# Replacements in a minibinder against a DUF4258 protein

The starting design was a 64-residue, three-helix minibinder set against a DUF4258 domain-containing protein from Lachnospiraceae. All structures and binding outcomes here were computed, not measured at the bench.

Target: MVNVTKHAYKRMKERCGYSKSTCQRMAEKAFAEGVSHADVSGRLDKYFYQLYCYDYSANNLRIYGEFVYVFSDHNLVTVMLLPNDLKNSVKKTMNIKRKVST

Starting design: MTEAEYDAKFFAIYRIIKHPNYSDEGFRRATAILASIDESALSPEFRRIYRNQRRQLEARAARQ

Co-folded model of the target and the binder:
Amino acid sequence: MVNVTKHAYKRMKERCGYSKSTCQRMAEKAFAEGVSHADVSGRLDKYFYQLYCYDYSANNLRIYGEFVYVFSDHNLVTVMLLPNDLKNSVKKTMNIKRKVST
Amino acid sequence: MTEAEYDAKFFAIYRIIKHPNYSDEGFRRATAILASIDESALSPEFRRIYRNQRRQLEARAARQ
Repeated sequence: MVNVTKHAYKRMKERCGYSKSTCQRMAEKAFAEGVSHADVSGRLDKYFYQLYCYDYSANNLRIYGEFVYVFSDHNLVTVMLLPNDLKNSVKKTMNIKRKVST
Repeated sequence: MTEAEYDAKFFAIYRIIKHPNYSDEGFRRATAILASIDESALSPEFRRIYRNQRRQLEARAARQ
């Protein structure tokens, strides 16, 4: 189970347009199914490293859909828009991850 | 040591800490890499990274 902080709710509504119930469901999906530190290589790995170096709260990242979910342990702290130049790399990574999990 | 060499060391430690199979061997390797870094020689930005990684390694050690 993940916690969605008040700040994270605000960001999800502003950036994603999600209702309160959708925010919780999407955060849980992102935590369970999202592209994590273990799944990345190359440009995505460097991107995650750069976020980690810039902001300590980026210590547990998930990419799901078009958004980067920033967790501290099980607490969703904020969400960010996935940079466009990384979208193809994420799509490929997610396809591989889903194949292994099925 | 150059900035590029420091960054490579911090990246290596990062990859060990964030690896899903973060093992005791990985912990020992990350600790050794961090020990090879002279904190007093670091820029403020690199010192912040150093201290963050030290904290994470100390937390791992405490968990046993």

On binder helix 1, D7, F11 and Y14 gathered around target Y49, R15 formed a salt bridge with target D45, and K18 reached target H37, Y52 and N59. P20, in the following loop, rested on target A38. From binder helix 3, R48, I49, N52 and Q56 covered target Y52, C53 and Y56. Each candidate was built on the baseline, the best design up to that point, and compared with it. Replacements always refer to the binder.

## Candidate 1: F11W and N52K

F11 on helix 1 lay against target D45 and Y49, while N52 on helix 3 hydrogen-bonded to target Y52 and touched Y56. The candidate was predicted to bind more tightly and became the baseline.

The larger W11 ring also reached target K46, and K52 hydrogen-bonded to the target backbone at Y52, D55, Y56 and A58. Binder Q53 also settled against target Y52. A long, positively charged lysine plausibly suited the loop's backbone carbonyls, though this pair alone could not apportion the gain.

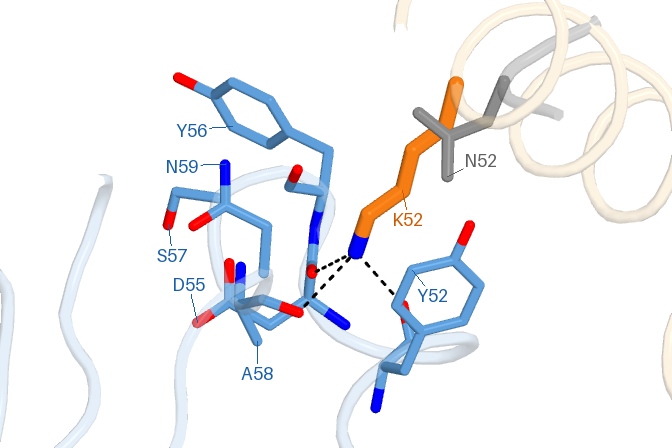
N52K beside target Y52 and D55 through N59, with the old side chain gray, the new one orange and target residues blue. Dashes in these pictures mark polar contacts in a single prediction; the text follows the consensus of the predictions, so the two can differ.

## Candidate 2: Y14F and R48Q

Y14 on helix 1 hydrogen-bonded to target H37 and nestled against Y49 and Y52. R48 on helix 3 bonded to the backbone of target C53 and Y54 and leaned on Y56. The pair ranked far worse and was dropped. No reliable pose emerged, but phenylalanine lacks the hydroxyl for the bond to target H37, and glutamine is shorter than arginine. Either could have mattered.

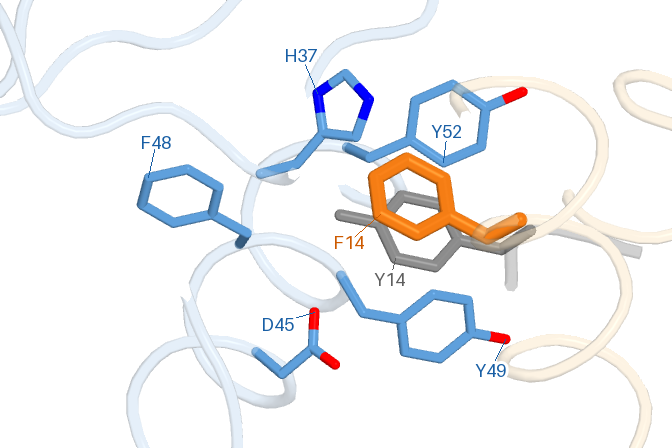
Y14F among target H37, D45, F48, Y49 and Y52.

## Candidate 3: K52E and Q53S

On helix 3, K52 held the target loop's backbone and Q53 lay against target Y52. By the model, this candidate was less likely to bind, and the baseline stood. Its placement was uncertain. Glutamate cannot donate lysine's hydrogen bonds to carbonyls, and serine offers less packing surface, so both were plausible causes.

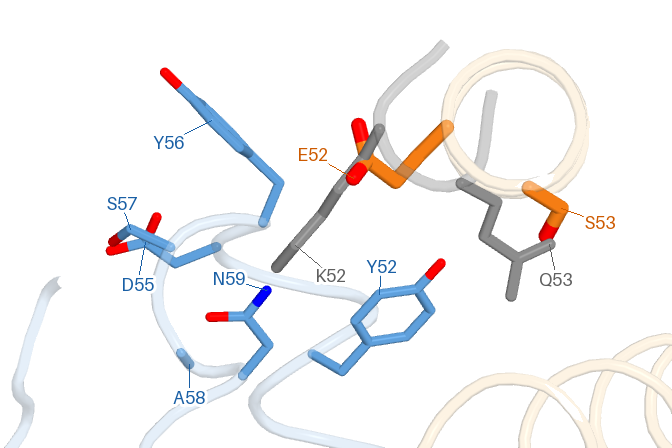
K52E and Q53S near target Y52 and D55 through N59.

## Candidate 4: F10R and Q56E

F10 on helix 1 only grazed target Y49, whereas Q56 on helix 3 both contacted and hydrogen-bonded to target Y52. The replacements were computed to be unfavorable and were not kept. Each put a charge near a target aromatic ring, a possible cost that could not be checked without a dependable structure.

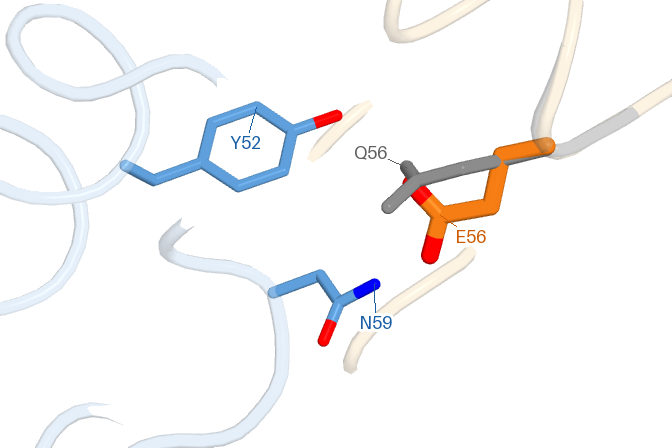
Q56E, overlaid on the baseline pose, with target Y52 and N59.

## Candidate 5: D7M and R48M

D7 on helix 1 hydrogen-bonded to target Y49, and R48 to the backbone of target C53 and Y54. Predicted binding was weaker, leaving the baseline in place. Methionine side chains could not be expected to keep those bonds, but the pose was unresolved and the loss could not be assigned to either position.

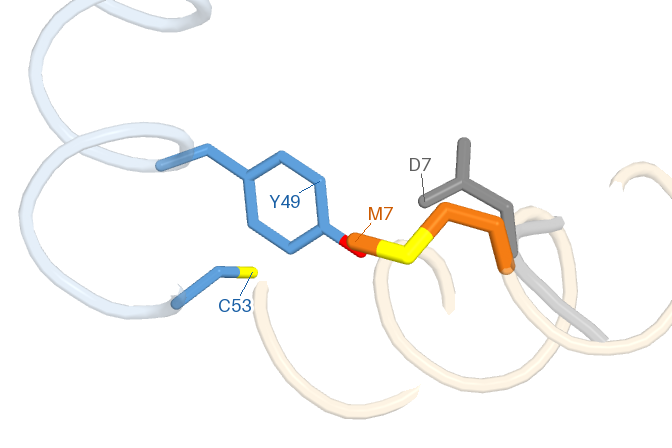
D7M, overlaid on the baseline pose, with target Y49 and C53.

## Candidate 6: R15H, K18Q and Q53I

R15 paired with target D45, K18 touched target H37 and bonded to the N59 backbone, and Q53 contacted target Y52. The candidate ranked worse and was set aside. It could not be placed with confidence. Removing two positive charges from helix 1, which faced the acidic target D45, may have contributed.

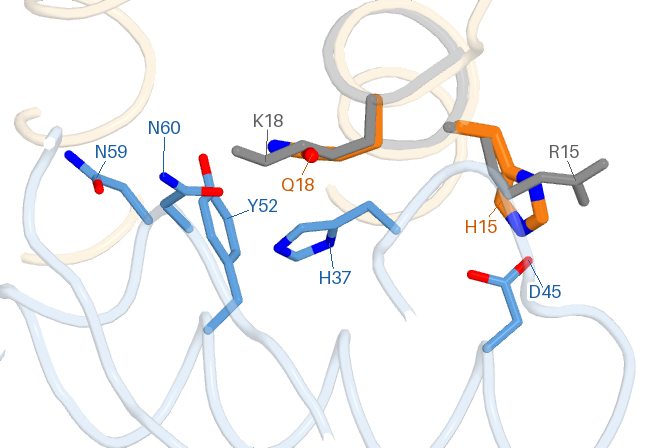
K18Q and R15H, overlaid on the baseline pose, near target H37, D45, Y52 and N59.

## Candidate 7: K52N

This replacement restored the original asparagine where K52 gripped the backbone of target Y52, D55, Y56 and A58. It was predicted to bind more weakly, so lysine stayed. Although the new contacts were uncertain, the single change showed that K52 mattered in its own right, probably through its reach and charge.

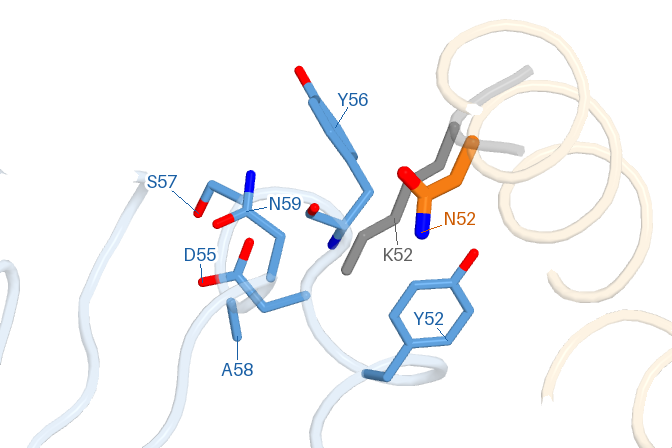
K52N beside target Y52 and D55 through N59.

## Candidate 8: K18N

K18, at the end of helix 1, lay along target H37 and bonded to the N59 backbone. Asparagine made binding less likely, by the model, and was discarded. No trustworthy pose resulted, but the short, neutral side chain presumably could not span the same distance.

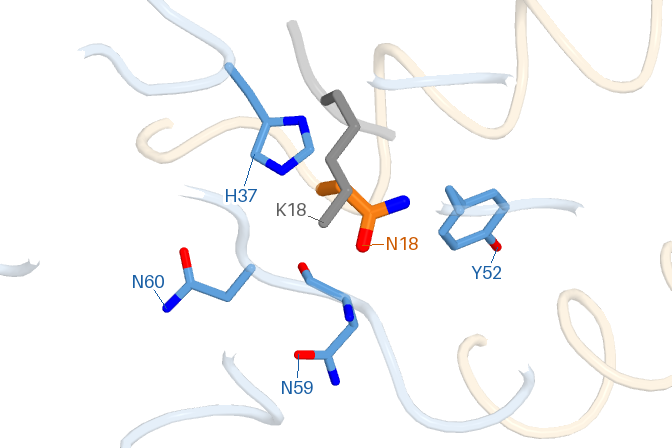
K18N near target H37, Y52, N59 and N60.

## Candidate 9: W11K and K52N

W11 covered target D45, K46 and Y49, and K52 engaged the target loop. Together the replacements ranked worse, and neither was retained.

K11 contacted only target Y49, N52 merely brushed target Y52 and D55, and binder D7 lost its hydrogen bond to target Y49. Both helices appeared to loosen their hold, despite a regained contact between binder K18 and target Y52.

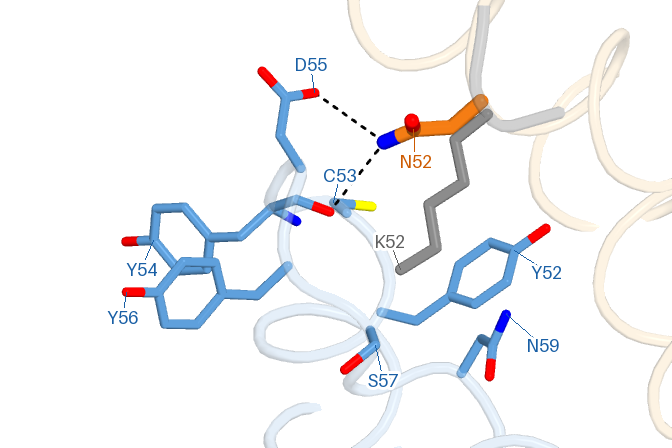
K52N with target Y52 through S57, and N59.

## Candidate 10: D7N, K18M and P20M

D7 bonded to target Y49, K18 reached target H37 and N59, and the loop residue P20 rested on target A38. This set was computed to be strongly unfavorable and was dropped. The binding arrangement was unclear. Losing the lysine's amino group fitted the K18N result, although the lost aspartate charge or a looser loop could have added to the cost.

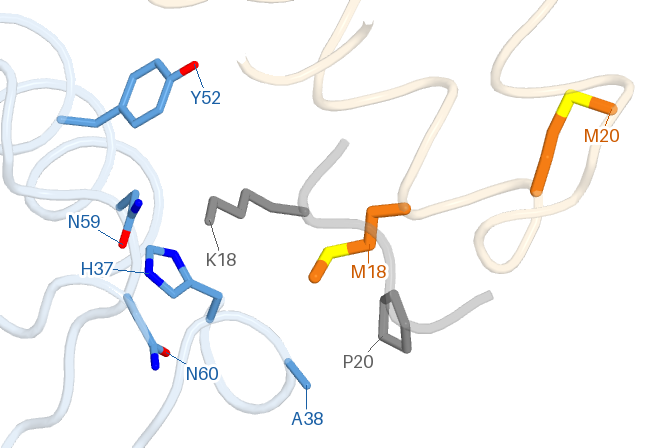
K18M and P20M, overlaid on the baseline pose, near target H37, A38, Y52 and N59.

## Candidate 11: H19Y

H19, in the loop after helix 1, had no consistent contact with the target. With tyrosine there, the design was predicted to bind more tightly and became the baseline.

Y19 took over the contact with target A38 from binder P20. Binder K18 left target N59, bonded to the backbone of target H37 and V40, and formed a salt bridge with target D45. The gain probably reflected both the ring's packing and this repositioned lysine.

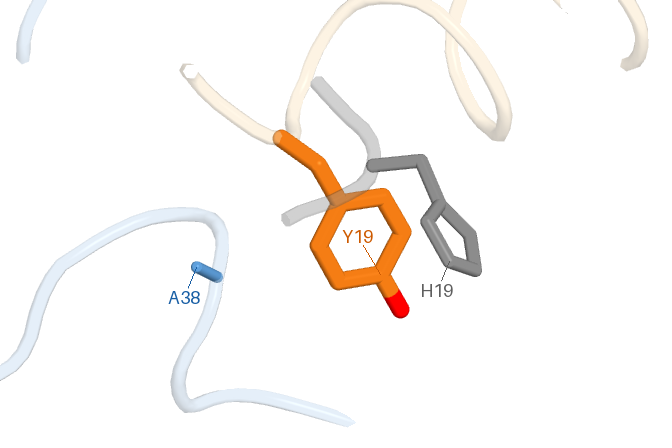
H19Y beside target A38.

## Candidate 12: K18E and P20T

K18 now engaged target H37, V40 and D45, while P20 only skimmed target A38. The model judged this candidate much less likely to bind, and it was not kept. No pose was convincing. Glutamate would be expected to repel target D45 and forfeit the backbone bonds, though the effect of P20T was not separated.

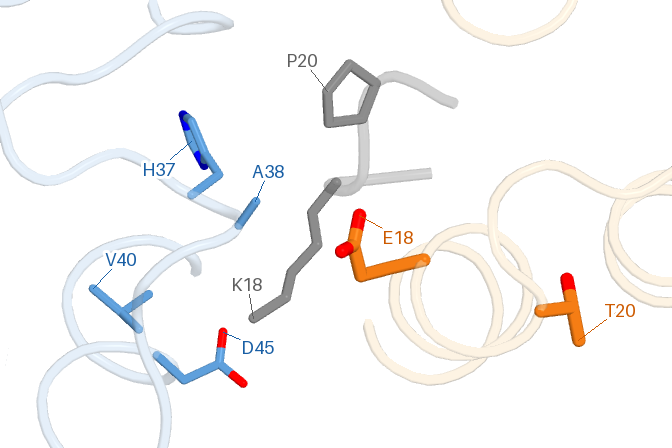
K18E and P20T, overlaid on the baseline pose, with target H37, A38, V40 and D45.

## Candidate 13: F10K

F10 made only glancing contact with target Y49. Lysine there ranked far worse, so phenylalanine remained. The candidate had no reliable placement, and so slight a contact did not explain the loss. The ring may have supported the binder's own fold, or a positive charge may have been unwelcome there.

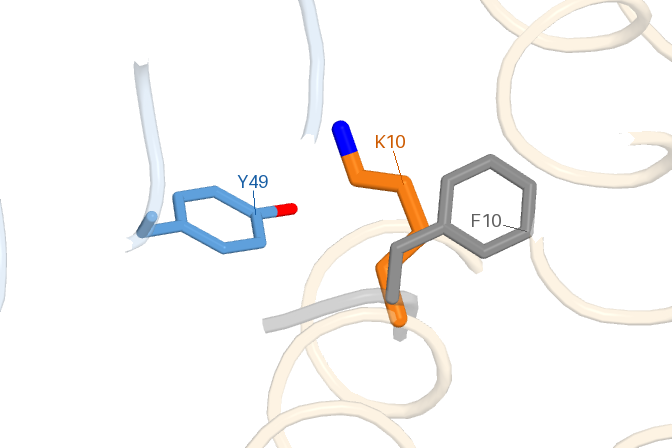
F10K beside target Y49.

## Candidate 14: R15K and R48M

R15 formed a salt bridge with target D45, and R48 by this stage only brushed target Y56. The pair was computed to be favorable, and both entered the baseline.

K15 preserved the salt bridge, M48 lay against target D55 and Y56, and binder Y14 added packing against target H37. Methionine's flexible, nonpolar chain may have suited the loop surface. However, R48M had ranked worse alongside D7M on an earlier baseline, so its own contribution remained open.

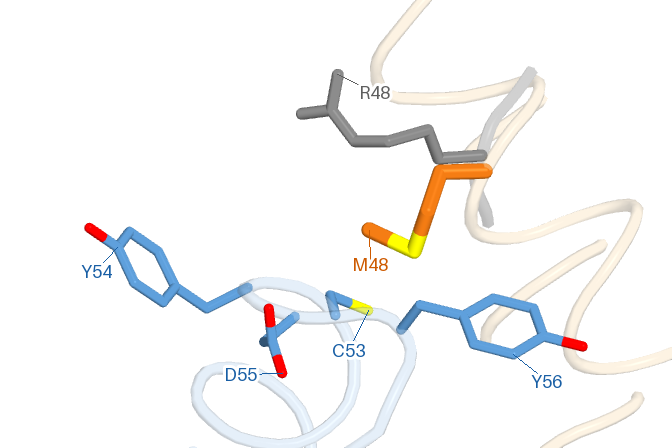
R48M near target C53, Y54, D55 and Y56.

## Candidate 15: I17E and K52N

I17 on helix 1 lightly touched target Y52, and K52 bonded to the backbone of target Y52, D55 and A58. Much weaker binding was predicted, and the baseline held. The pose was indeterminate. K52N had already been unfavorable alone, and a charge in place of the hydrophobic I17 may have compounded it.

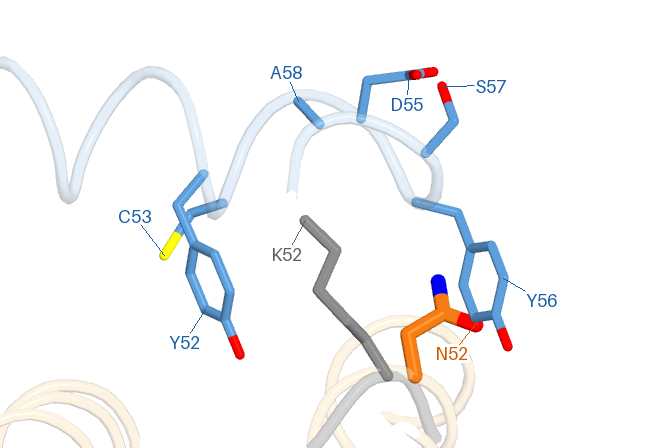
K52N, overlaid on the baseline pose, near target Y52, C53 and D55 through A58.

## Candidate 16: G26Q, A41K and R55F

G26 on helix 2 and A41 in a loop had no lasting target contacts, while R55 on helix 3 hydrogen-bonded to target Y56. The candidate ranked better, and all three replacements were carried forward.

Q26 and K41 still made no steady contact, F55 only grazed target Y56, and binder Y14 lost its packing against target H37. The contacts did not explain the gain. Replacing glycine may have steadied helix 2, but this was not tested separately.

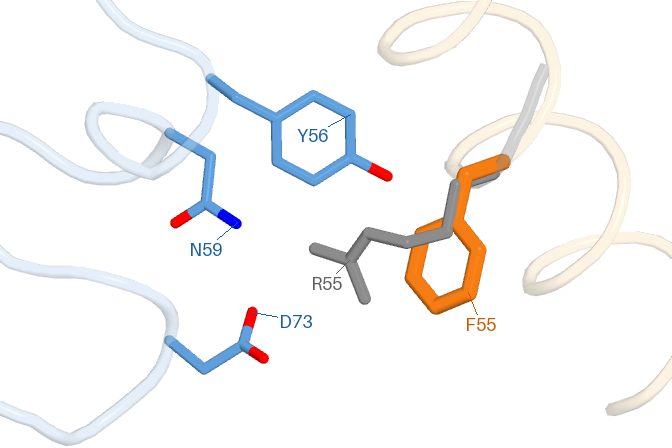
R55F near target Y56, N59 and D73.

## Candidate 17: Y14W, I49T and Q56N

Y14 hydrogen-bonded to target H37, I49 sat against target C53, and Q56 bonded to target Y52. The combination was computed to be strongly unfavorable and was discarded.

W14 contacted target H37, F48, Y49 and Y52, but its hydrogen bond went to target D45 instead. T49 still touched target C53, whereas the shorter N56 lost target Y52. Binder F10 and M48 also gained packing. The extra contact apparently did not offset the lost hydrogen bonds or the more polar residue at binder position 49.

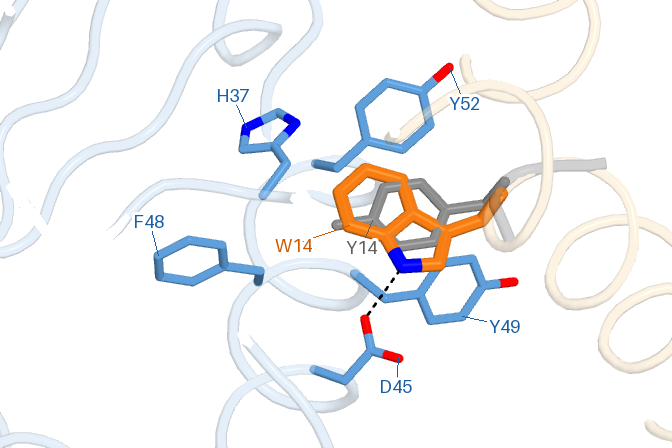
Y14W among target H37, D45, F48, Y49 and Y52.

## Candidate 18: F10T and Y14M

F10 skimmed target Y49, and Y14 bonded to target H37 while resting on Y49 and Y52. By the model, the candidate was less likely to bind, and the baseline was unchanged.

T10 gained a hydrogen bond to target Y49. M14 lay against target H37, Y49 and Y52 without tyrosine's hydrogen bond, and binder K18 lost its bond to the target H37 backbone. Poorer anchoring there, or the loss of either aromatic ring, could have been responsible.

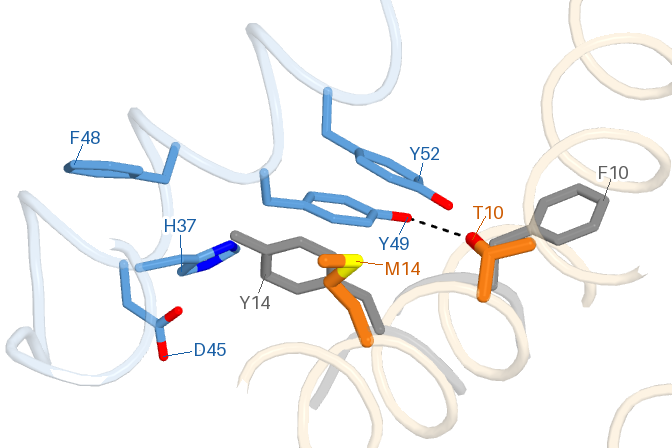
Y14M and F10T near target H37, D45, F48, Y49 and Y52.

## Candidate 19: W11V and M48R

W11 spanned target D45, K46 and Y49, and M48 lay on target D55 and Y56. The pair ranked far worse and was not kept.

V11 reached only target Y49, R48 scarcely met target C53 and Y54, and binder D7 lost its hydrogen bond to target Y49. That bond had also disappeared in the candidate containing W11K, suggesting that the broad indole ring helped seat helix 1.

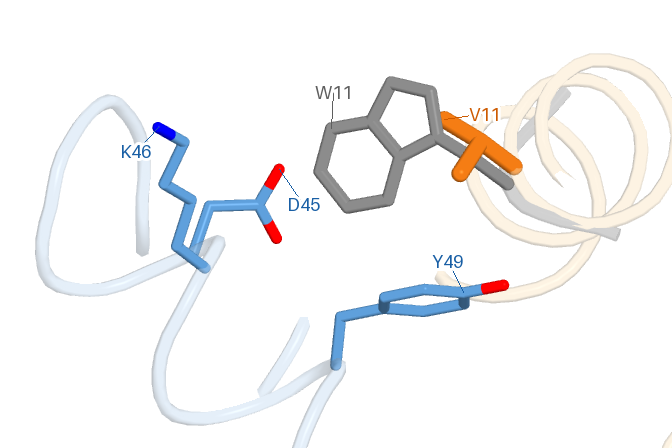
W11V beside target D45, K46 and Y49.

## The final design

Candidate 16 was the best overall and ranked far better than the start, with a confidently predicted interface. It carried F11W, R15K, H19Y, G26Q, A41K, R48M, N52K and R55F.

Final design: MTEAEYDAKFWAIYKIIKYPNYSDEQFRRATAILASIDESKLSPEFRMIYRKQRFQLEARAARQ

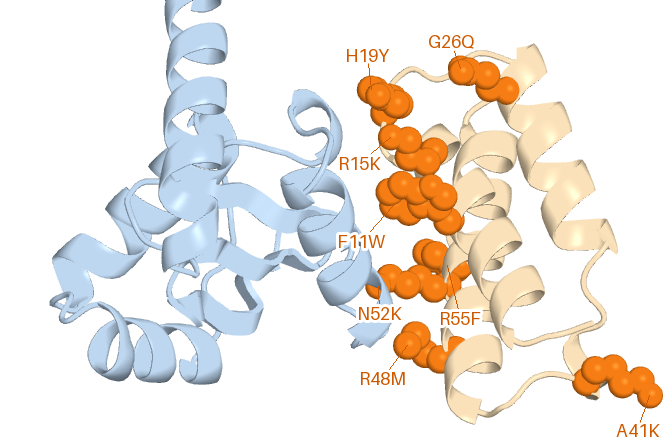
The final complex, with the target pale blue, the binder pale orange and side chains that differ from the start as orange spheres.

## What this target wants from a binder

On binder helix 1 and the following loop, the predictions favored aromatic packing combined with long, positive side chains. Single replacements supported K18, which ended up engaging target D45 and the backbone of H37 and V40, and Y19, which covered target A38. They also supported F10, despite its slight contact. Evidence from combined replacements pointed to a broad ring at position 11, tyrosine at 14 for the bond to target H37, aspartate at 7 for target Y49, and a positive residue at 15 for target D45.

On binder helix 3, the clearest predicted preference was lysine at 52, donating hydrogen bonds to the target loop's backbone. The favored design also placed nonpolar M48 against target D55 and Y56, I49 against target C53, and glutamines at 53 and 56 against target Y52, although none of these was tested alone.

The predictions disfavored candidates with neutral or acidic residues at binder positions 18 and 52, a positive charge at 10, a nonaromatic residue at 11, or any tested substitute for Y14. Added packing was no guarantee of a better ranking when hydrogen bonds to target H37 and Y52 were lost.